Engineer: The target is a bacterial DUF433 domain-containing protein, and the site combines helical surfaces with neighbouring loops. The binder is a nanobody.

Target sequence: MSTTLDSMLVRTPTVCGGRIRIDGTRITVHRIATLYKQGHTAEDIVQAYPHLALGQVYAALAYYHANREQIEIELAADAKLYDDLSAPGGSQ

Starting binder: QLQLVESGGGLVQAGGSMRLSCAASGTNYDVVMGWHRQAPGKQRELVAKILDDGIDYDDSVKGRFTISRDNTKNTVYLQMNSLKVEDTAVYYCAAIPLGAGKEIYWGQGTQVTVSS

Modelled complex:
Amino acid sequence: MSTTLDSMLVRTPTVCGGRIRIDGTRITVHRIATLYKQGHTAEDIVQAYPHLALGQVYAALAYYHANREQIEIELAADAKLYDDLSAPGGSQ
Amino acid sequence: QLQLVESGGGLVQAGGSMRLSCAASGTNYDVVMGWHRQAPGKQRELVAKILDDGIDYDDSVKGRFTISRDNTKNTVYLQMNSLKVEDTAVYYCAAIPLGAGKEIYWGQGTQVTVSS
């Protein structure tokens, strides 16, 4: 019985804010894409997340490349929130 | 709602070490996490922050403090080495849920006191 790449990725509204993720994990395509863009190979990624298989990582990367424009928009929004955490004396 | 629980604070001698922990619960989102501190009479200031492999430190703690995160849960740690009296402050865990707006969530804070 063959495994489809679609079956490795899932969206669940109550998990990771509905973001596409590796099924059975909280590892989003966004996280995999971020590591990839930093120069990590799929093999490097499975060493950092030892419960992942290479097939799962490659499925996430394939999704990223097929949906690059939308994923990049969402990553840019994440980067802005990261910058926002630096704000001095933040409102309560 | 997102809740942040800090632990690990206390009294330590200058030159000593301390490790703070912060556990995030009650959210379905991934979070940007970090630490701020507020010394007596000063405004709350960033100490360190982390998102995935991205880490930034305030210049005053670089080389002395290390932020890290458990990849399997929303828990962040701050290892503080070579502590100085000027590190004395209330340390607050901070988090922003990704994709849920811009609200910053804060822990209740944990006191770190460095004696000379």

Analyst: All structures here are models, and all effects on binding are predicted from them, not measured. Numbering is sequential along each chain and follows no antibody scheme.

Engineer: What does V32T/D56N/G101K do to the starting binder?

Analyst: V32 in CDR1 rests on target Y82 and L85, D56 in CDR2 packs against and hydrogen-bonds to Y82, and G101 in CDR3 grazes L81. The mutant is predicted to be neutral, so the start remains the current lead. T32 keeps only Y82, and neither N56 nor K101 holds a steady contact. The pose shifts, and new bonds from binder G34 and H36 to Y82 may offset the losses.

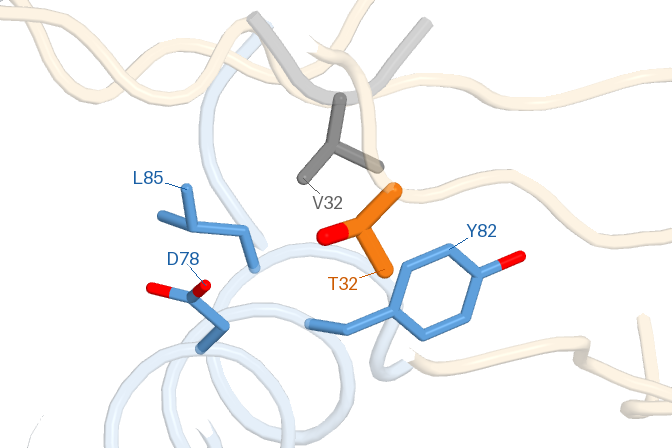
V32T beside target D78, Y82 and L85, with the old side chain gray, the new one orange and target residues blue. The close-ups each come from a single predicted structure, whose polar contacts are dashed; a bond that most other predictions lack is treated as absent in the text.

Engineer: And V32L/G34R/L51M?

Analyst: Binder V32 and L51 share target Y82, while V32 meets L85 and G34 just reaches it. This is predicted to be strongly deleterious, and no reliable pose emerges. Crowding against the helix is plausible, but no single substitution can be blamed.

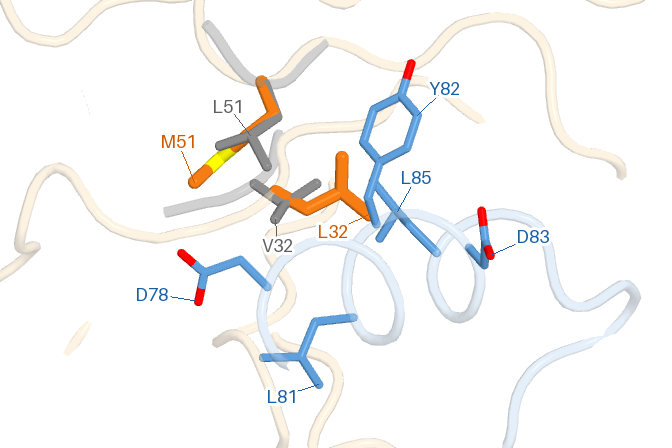
L51M and V32L laid onto the starting pose, with target D78, L81, Y82 and L85.

Engineer: What about D56M alone?

Analyst: D56 bonds to target Y82 through both backbone and side chain. Methionine is predicted to be deleterious and leaves the pose uncertain. Since asparagine is tolerated in combination, the position may prefer a short polar group without strictly needing charge.

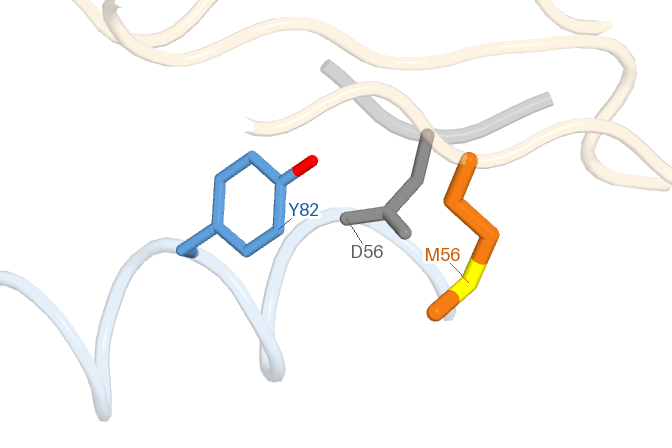
D56M next to target Y82.

Engineer: How does D52F fare?

Analyst: D52, in CDR2, lies against target R31 and forms a salt bridge with it. The substitution is predicted to be beneficial, and this mutant becomes the current lead. F52 still lies against R31, although that bridge goes, as does the one from binder D30 to target R26. An aromatic face can pair well with arginine's flat, charged end, which may outweigh both losses.

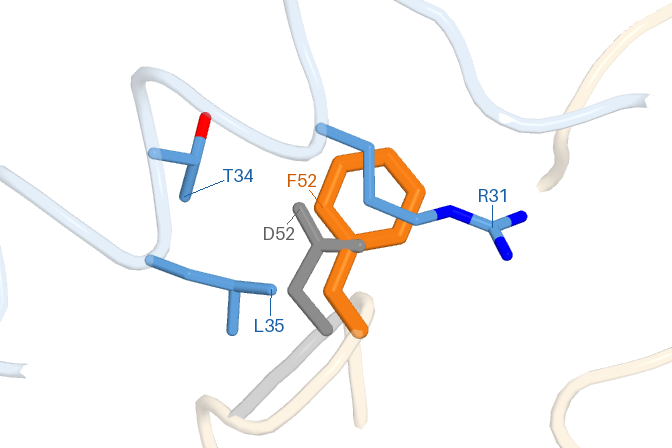
D52F with target R31, T34 and L35.

Engineer: With F52 in place, what does N28R/F52L/G54T do?

Analyst: N28 in CDR1 hydrogen-bonds to target T14, C16, G17 and R26. F52 covers R31, and the backbone of G54 bonds to Y82. The prediction is deleterious. R28 touches T14 and V15 but retains only the C16 bond, L52 meets R31 and T34, and T54 adds packing against Y82. The lost hydrogen bonds or the missing ring could be responsible.

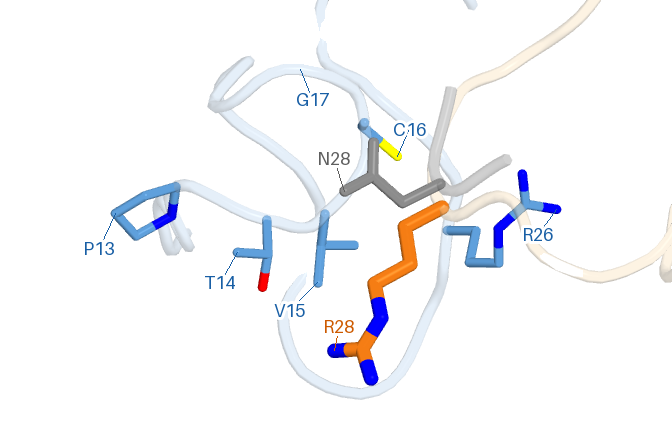
N28R beside target T14, V15, C16, G17 and R26.

Engineer: And G54R?

Analyst: G54, in CDR2, offers only its backbone bond to target Y82. Arginine is predicted to be neutral and is not kept. It packs against Y82 in place of that bond, perhaps an even trade, while binder N28 and I96 lose some packing.

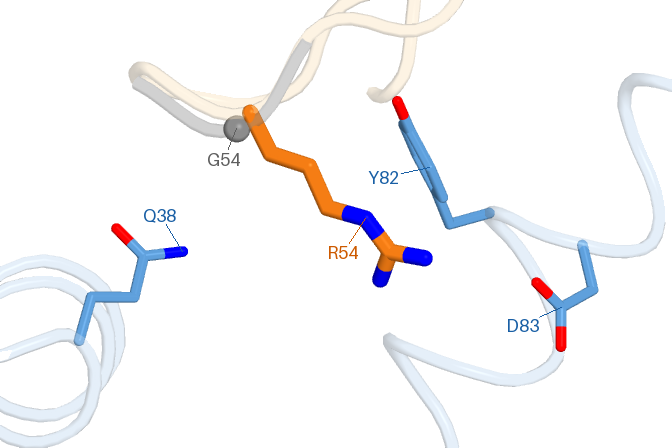
G54R with target Q38, Y82 and D83.

Engineer: What happens with F52M?

Analyst: This replaces the ring lying on target R31, and it is predicted to be strongly deleterious. M52 still reaches R31, while binder N28 loses its bond to target T14. Hydrophobicity alone seems insufficient at 52; a flat, rigid ring probably matters.

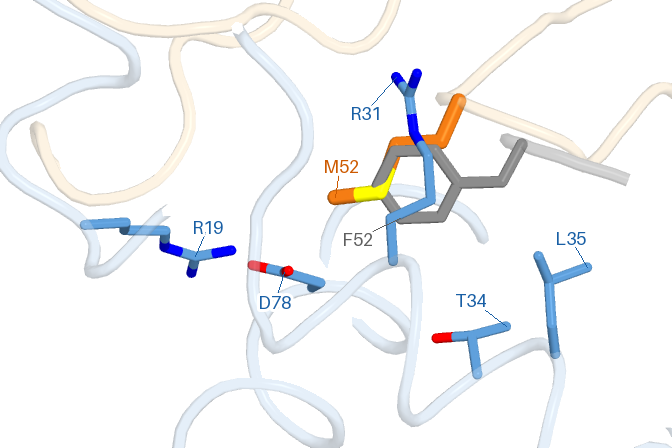
F52M among target R19, R31, T34, L35 and D78.

Engineer: And D56L?

Analyst: The aspartate again starts out bonded to and packed against target Y82. Leucine is predicted to be strongly deleterious, with no dependable pose. Like methionine, it cannot reproduce the side-chain hydrogen bond, which supports a preference for polarity here.

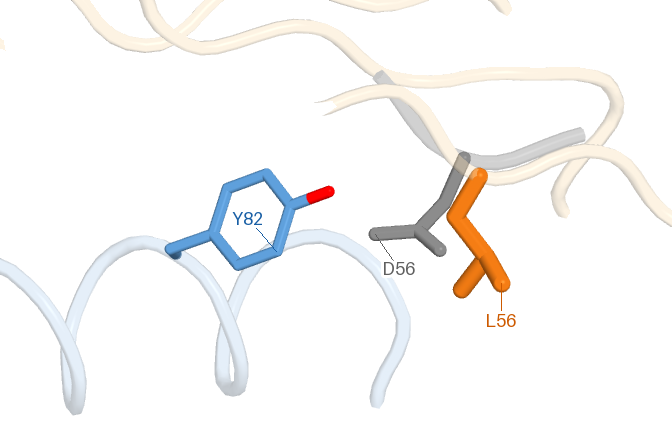
D56L next to target Y82.

Engineer: What does I104R do in CDR3?

Analyst: I104 only brushes target D84 and L85. The substitution is predicted to be beneficial and joins D52F in the current lead. R104 hydrogen-bonds to the backbone of target D84, L85, A87 and G89, and binder R44 also engages G89. The end of a helix exposes carbonyl oxygens, which likely suit a long, positive hydrogen-bond donor.

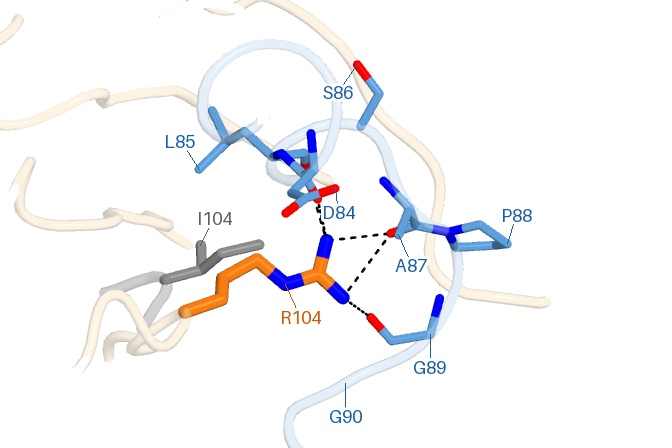
I104R alongside the target stretch from D84 to G90.

Engineer: How does G54R behave on this background?

Analyst: Here G54 makes only glancing contact with target Y82. The prediction is again neutral, and the current lead stands. R54 leans on the tyrosine, apparently adding little.

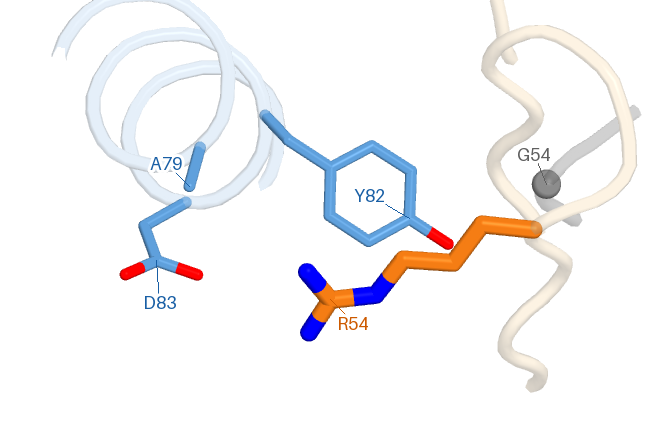
G54R near target A79, Y82 and D83.

Engineer: And N28D?

Analyst: N28 rests on target T14 and pairs its backbone with those of C16 and G17. Aspartate is predicted to be neutral, so it is not carried forward. D28 exchanges those contacts for a backbone bond to target R26, which may compensate.

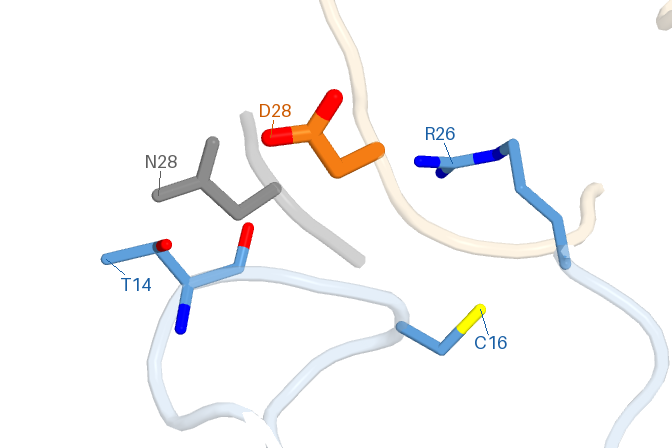
N28D with target T14, C16 and R26.

Engineer: What about A94Q?

Analyst: A94, at the base of CDR3, sits against target L85. Glutamine there is predicted to be deleterious. It keeps that contact, but binder V32 loses target L81 and binder R44 loses G89, while new hydrogen bonds appear elsewhere. The longer side chain may disturb how the helix end seats.

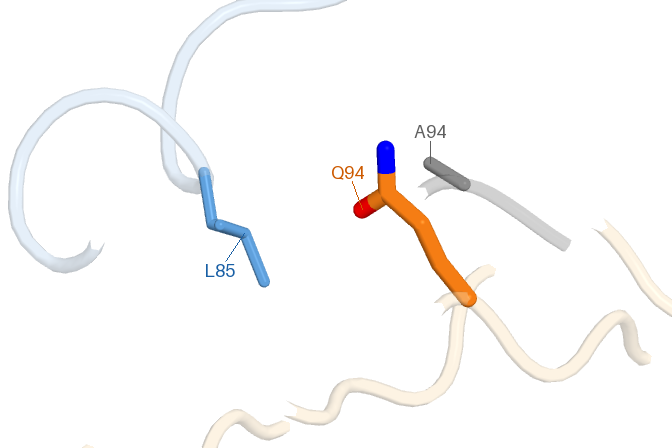
A94Q beside target L85.

Engineer: And at the neighbouring position, A95S?

Analyst: A95 hardly contacts target L85. This mutant is predicted to be strongly deleterious. S95 is just as peripheral, but the pose moves: binder V32 leaves target L81 and Y82, and binder Y29 leaves G17. The residue's own contacts don't explain this; alanine may help set the shape of CDR3.

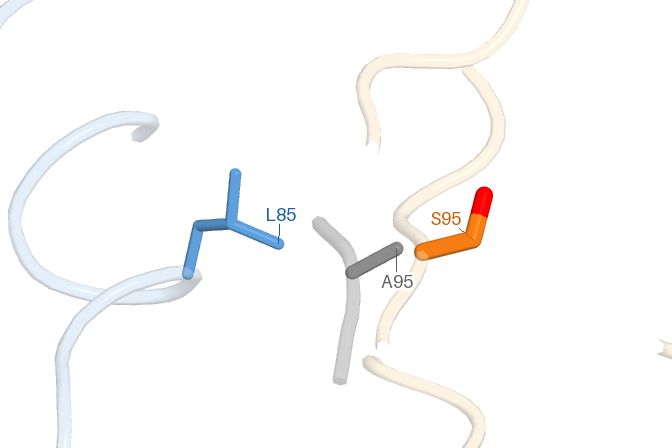
A95S beside target L85.

Engineer: What does A95Y give?

Analyst: Starting from the same marginal contact with target L85, tyrosine is also predicted to be strongly deleterious, and no pose can be trusted. With both a small polar group and a large ring disfavored, I infer a tight structural role for alanine.

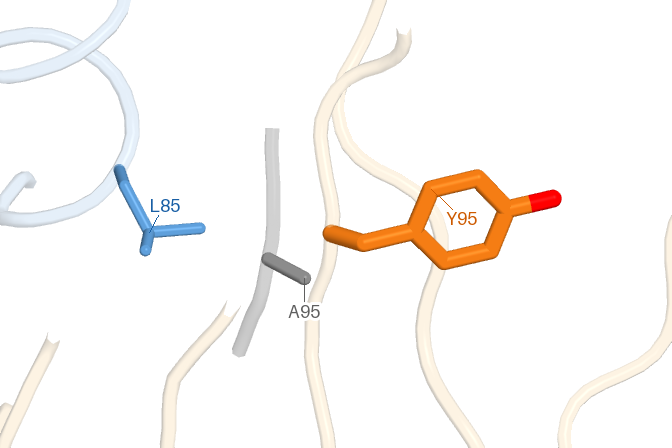
A95Y with target L85.

Engineer: How about L51Y?

Analyst: L51 packs against target Y82, and the swap is predicted to be deleterious. Y51 keeps that contact, but binder A94 loses target L85. The larger ring may nudge the helix, though the contacts offer only a weak explanation.

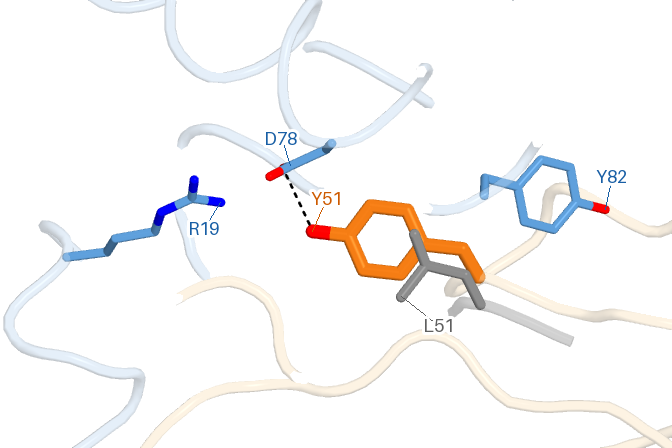
L51Y among target R19, D78 and Y82.

Engineer: What is predicted for N28D/V31Y/G54R?

Analyst: N28 contacts target T14, C16 and G17, binder V31 has no stable partner, and G54 skims target Y82. Together the substitutions are predicted to be beneficial, and all three enter the current lead. D28 keeps the C16 and G17 backbone bonds, touches V15 and forms a salt bridge with target R26. R54 rests on Y82, while Y31 makes no steady contact. N28D and G54R are each neutral alone, so the gain may come from an indirect effect of Y31 or from the combination.

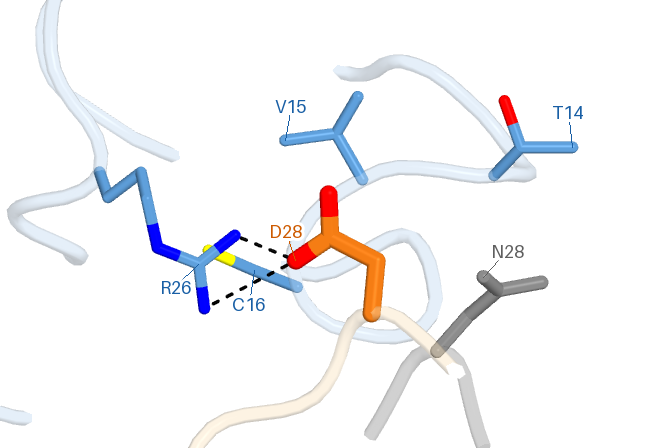
N28D with target T14, V15, C16 and R26.

Engineer: And I96V on that background?

Analyst: I96, in CDR3, spans target L81, D84 and L85. Shortening it is predicted to be neutral, and isoleucine stays. V96 reaches only L81, which binder K102 now touches too, possibly offsetting the reduced contact with L85.

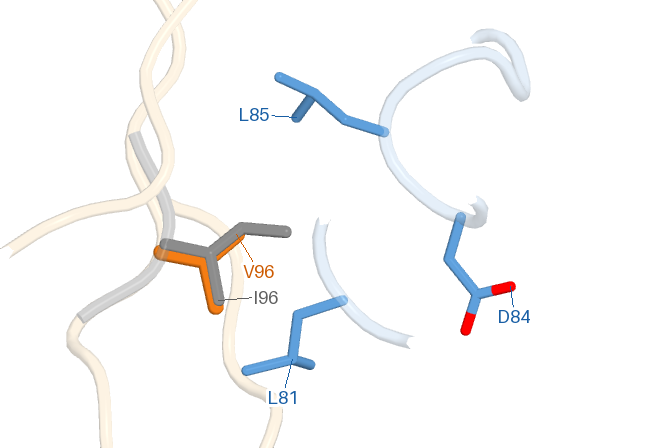
I96V facing target L81, D84 and L85.

Engineer: What about I50Y/F52I/A94F?

Analyst: I50 is at the fringe of target Y82, F52 now covers H30, R31 and T34, and A94 meets L85. The mutant is predicted to be deleterious. Y50 stays peripheral, I52 touches R31, T34 and L35, and F94 retains L85. The pose shifts, however, and CDR1 loses contacts with target V15, G17 and R26. Losing the ring at 52 or adding bulk at 94 would each fit earlier mutants, but their effects cannot be separated.

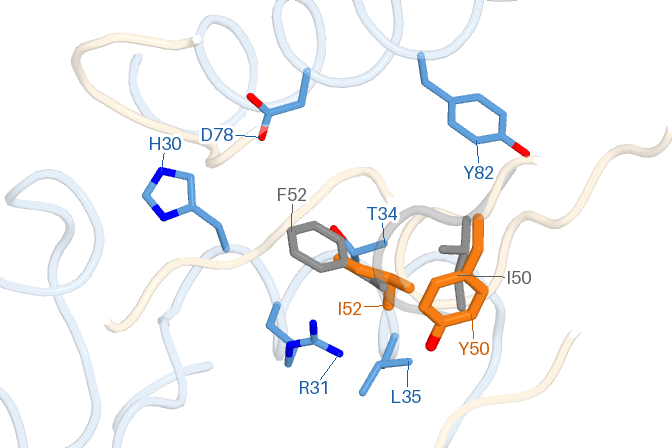
F52I and I50Y with target H30, R31, T34, L35, D78 and Y82.

Engineer: Which design ranks highest overall?

Analyst: The one carrying N28D/V31Y/D52F/G54R/I104R. It is predicted to bind far better than the start, and its interface is modelled with confidence.

Its sequence: QLQLVESGGGLVQAGGSMRLSCAASGTDYDYVMGWHRQAPGKQRELVAKILFDRIDYDDSVKGRFTISRDNTKNTVYLQMNSLKVEDTAVYYCAAIPLGAGKERYWGQGTQVTVSS

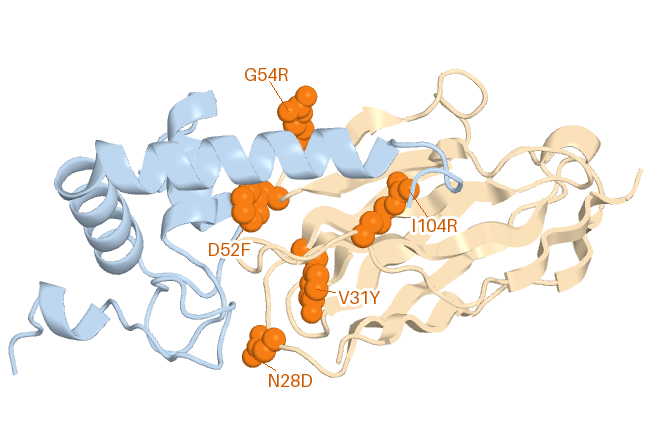
The whole final complex, with the target pale blue, the binder pale orange and side chains that differ from the start as orange spheres.

Engineer: So what does this target want from a binder?

Analyst: The predictions favor a close fit around target L81, Y82 and L85, supplied by modest hydrophobic side chains at binder positions 32, 51, 94 and 96, with K49 and a short polar residue, D56, bonding to Y82. Around that core, they favor an aromatic ring at 52 against target R31 and arginine at 104 for the exposed backbone at the helix end. CDR1 pairs with the backbone of target C16 and G17, and aspartate at 28 reaches R26 with a salt bridge when accompanied by Y31 and R54.

They disfavor hydrophobic replacements at 56, giving up the ring at 52, extra bulk at 51 or 94, and replacing A95, even though it scarcely meets the target.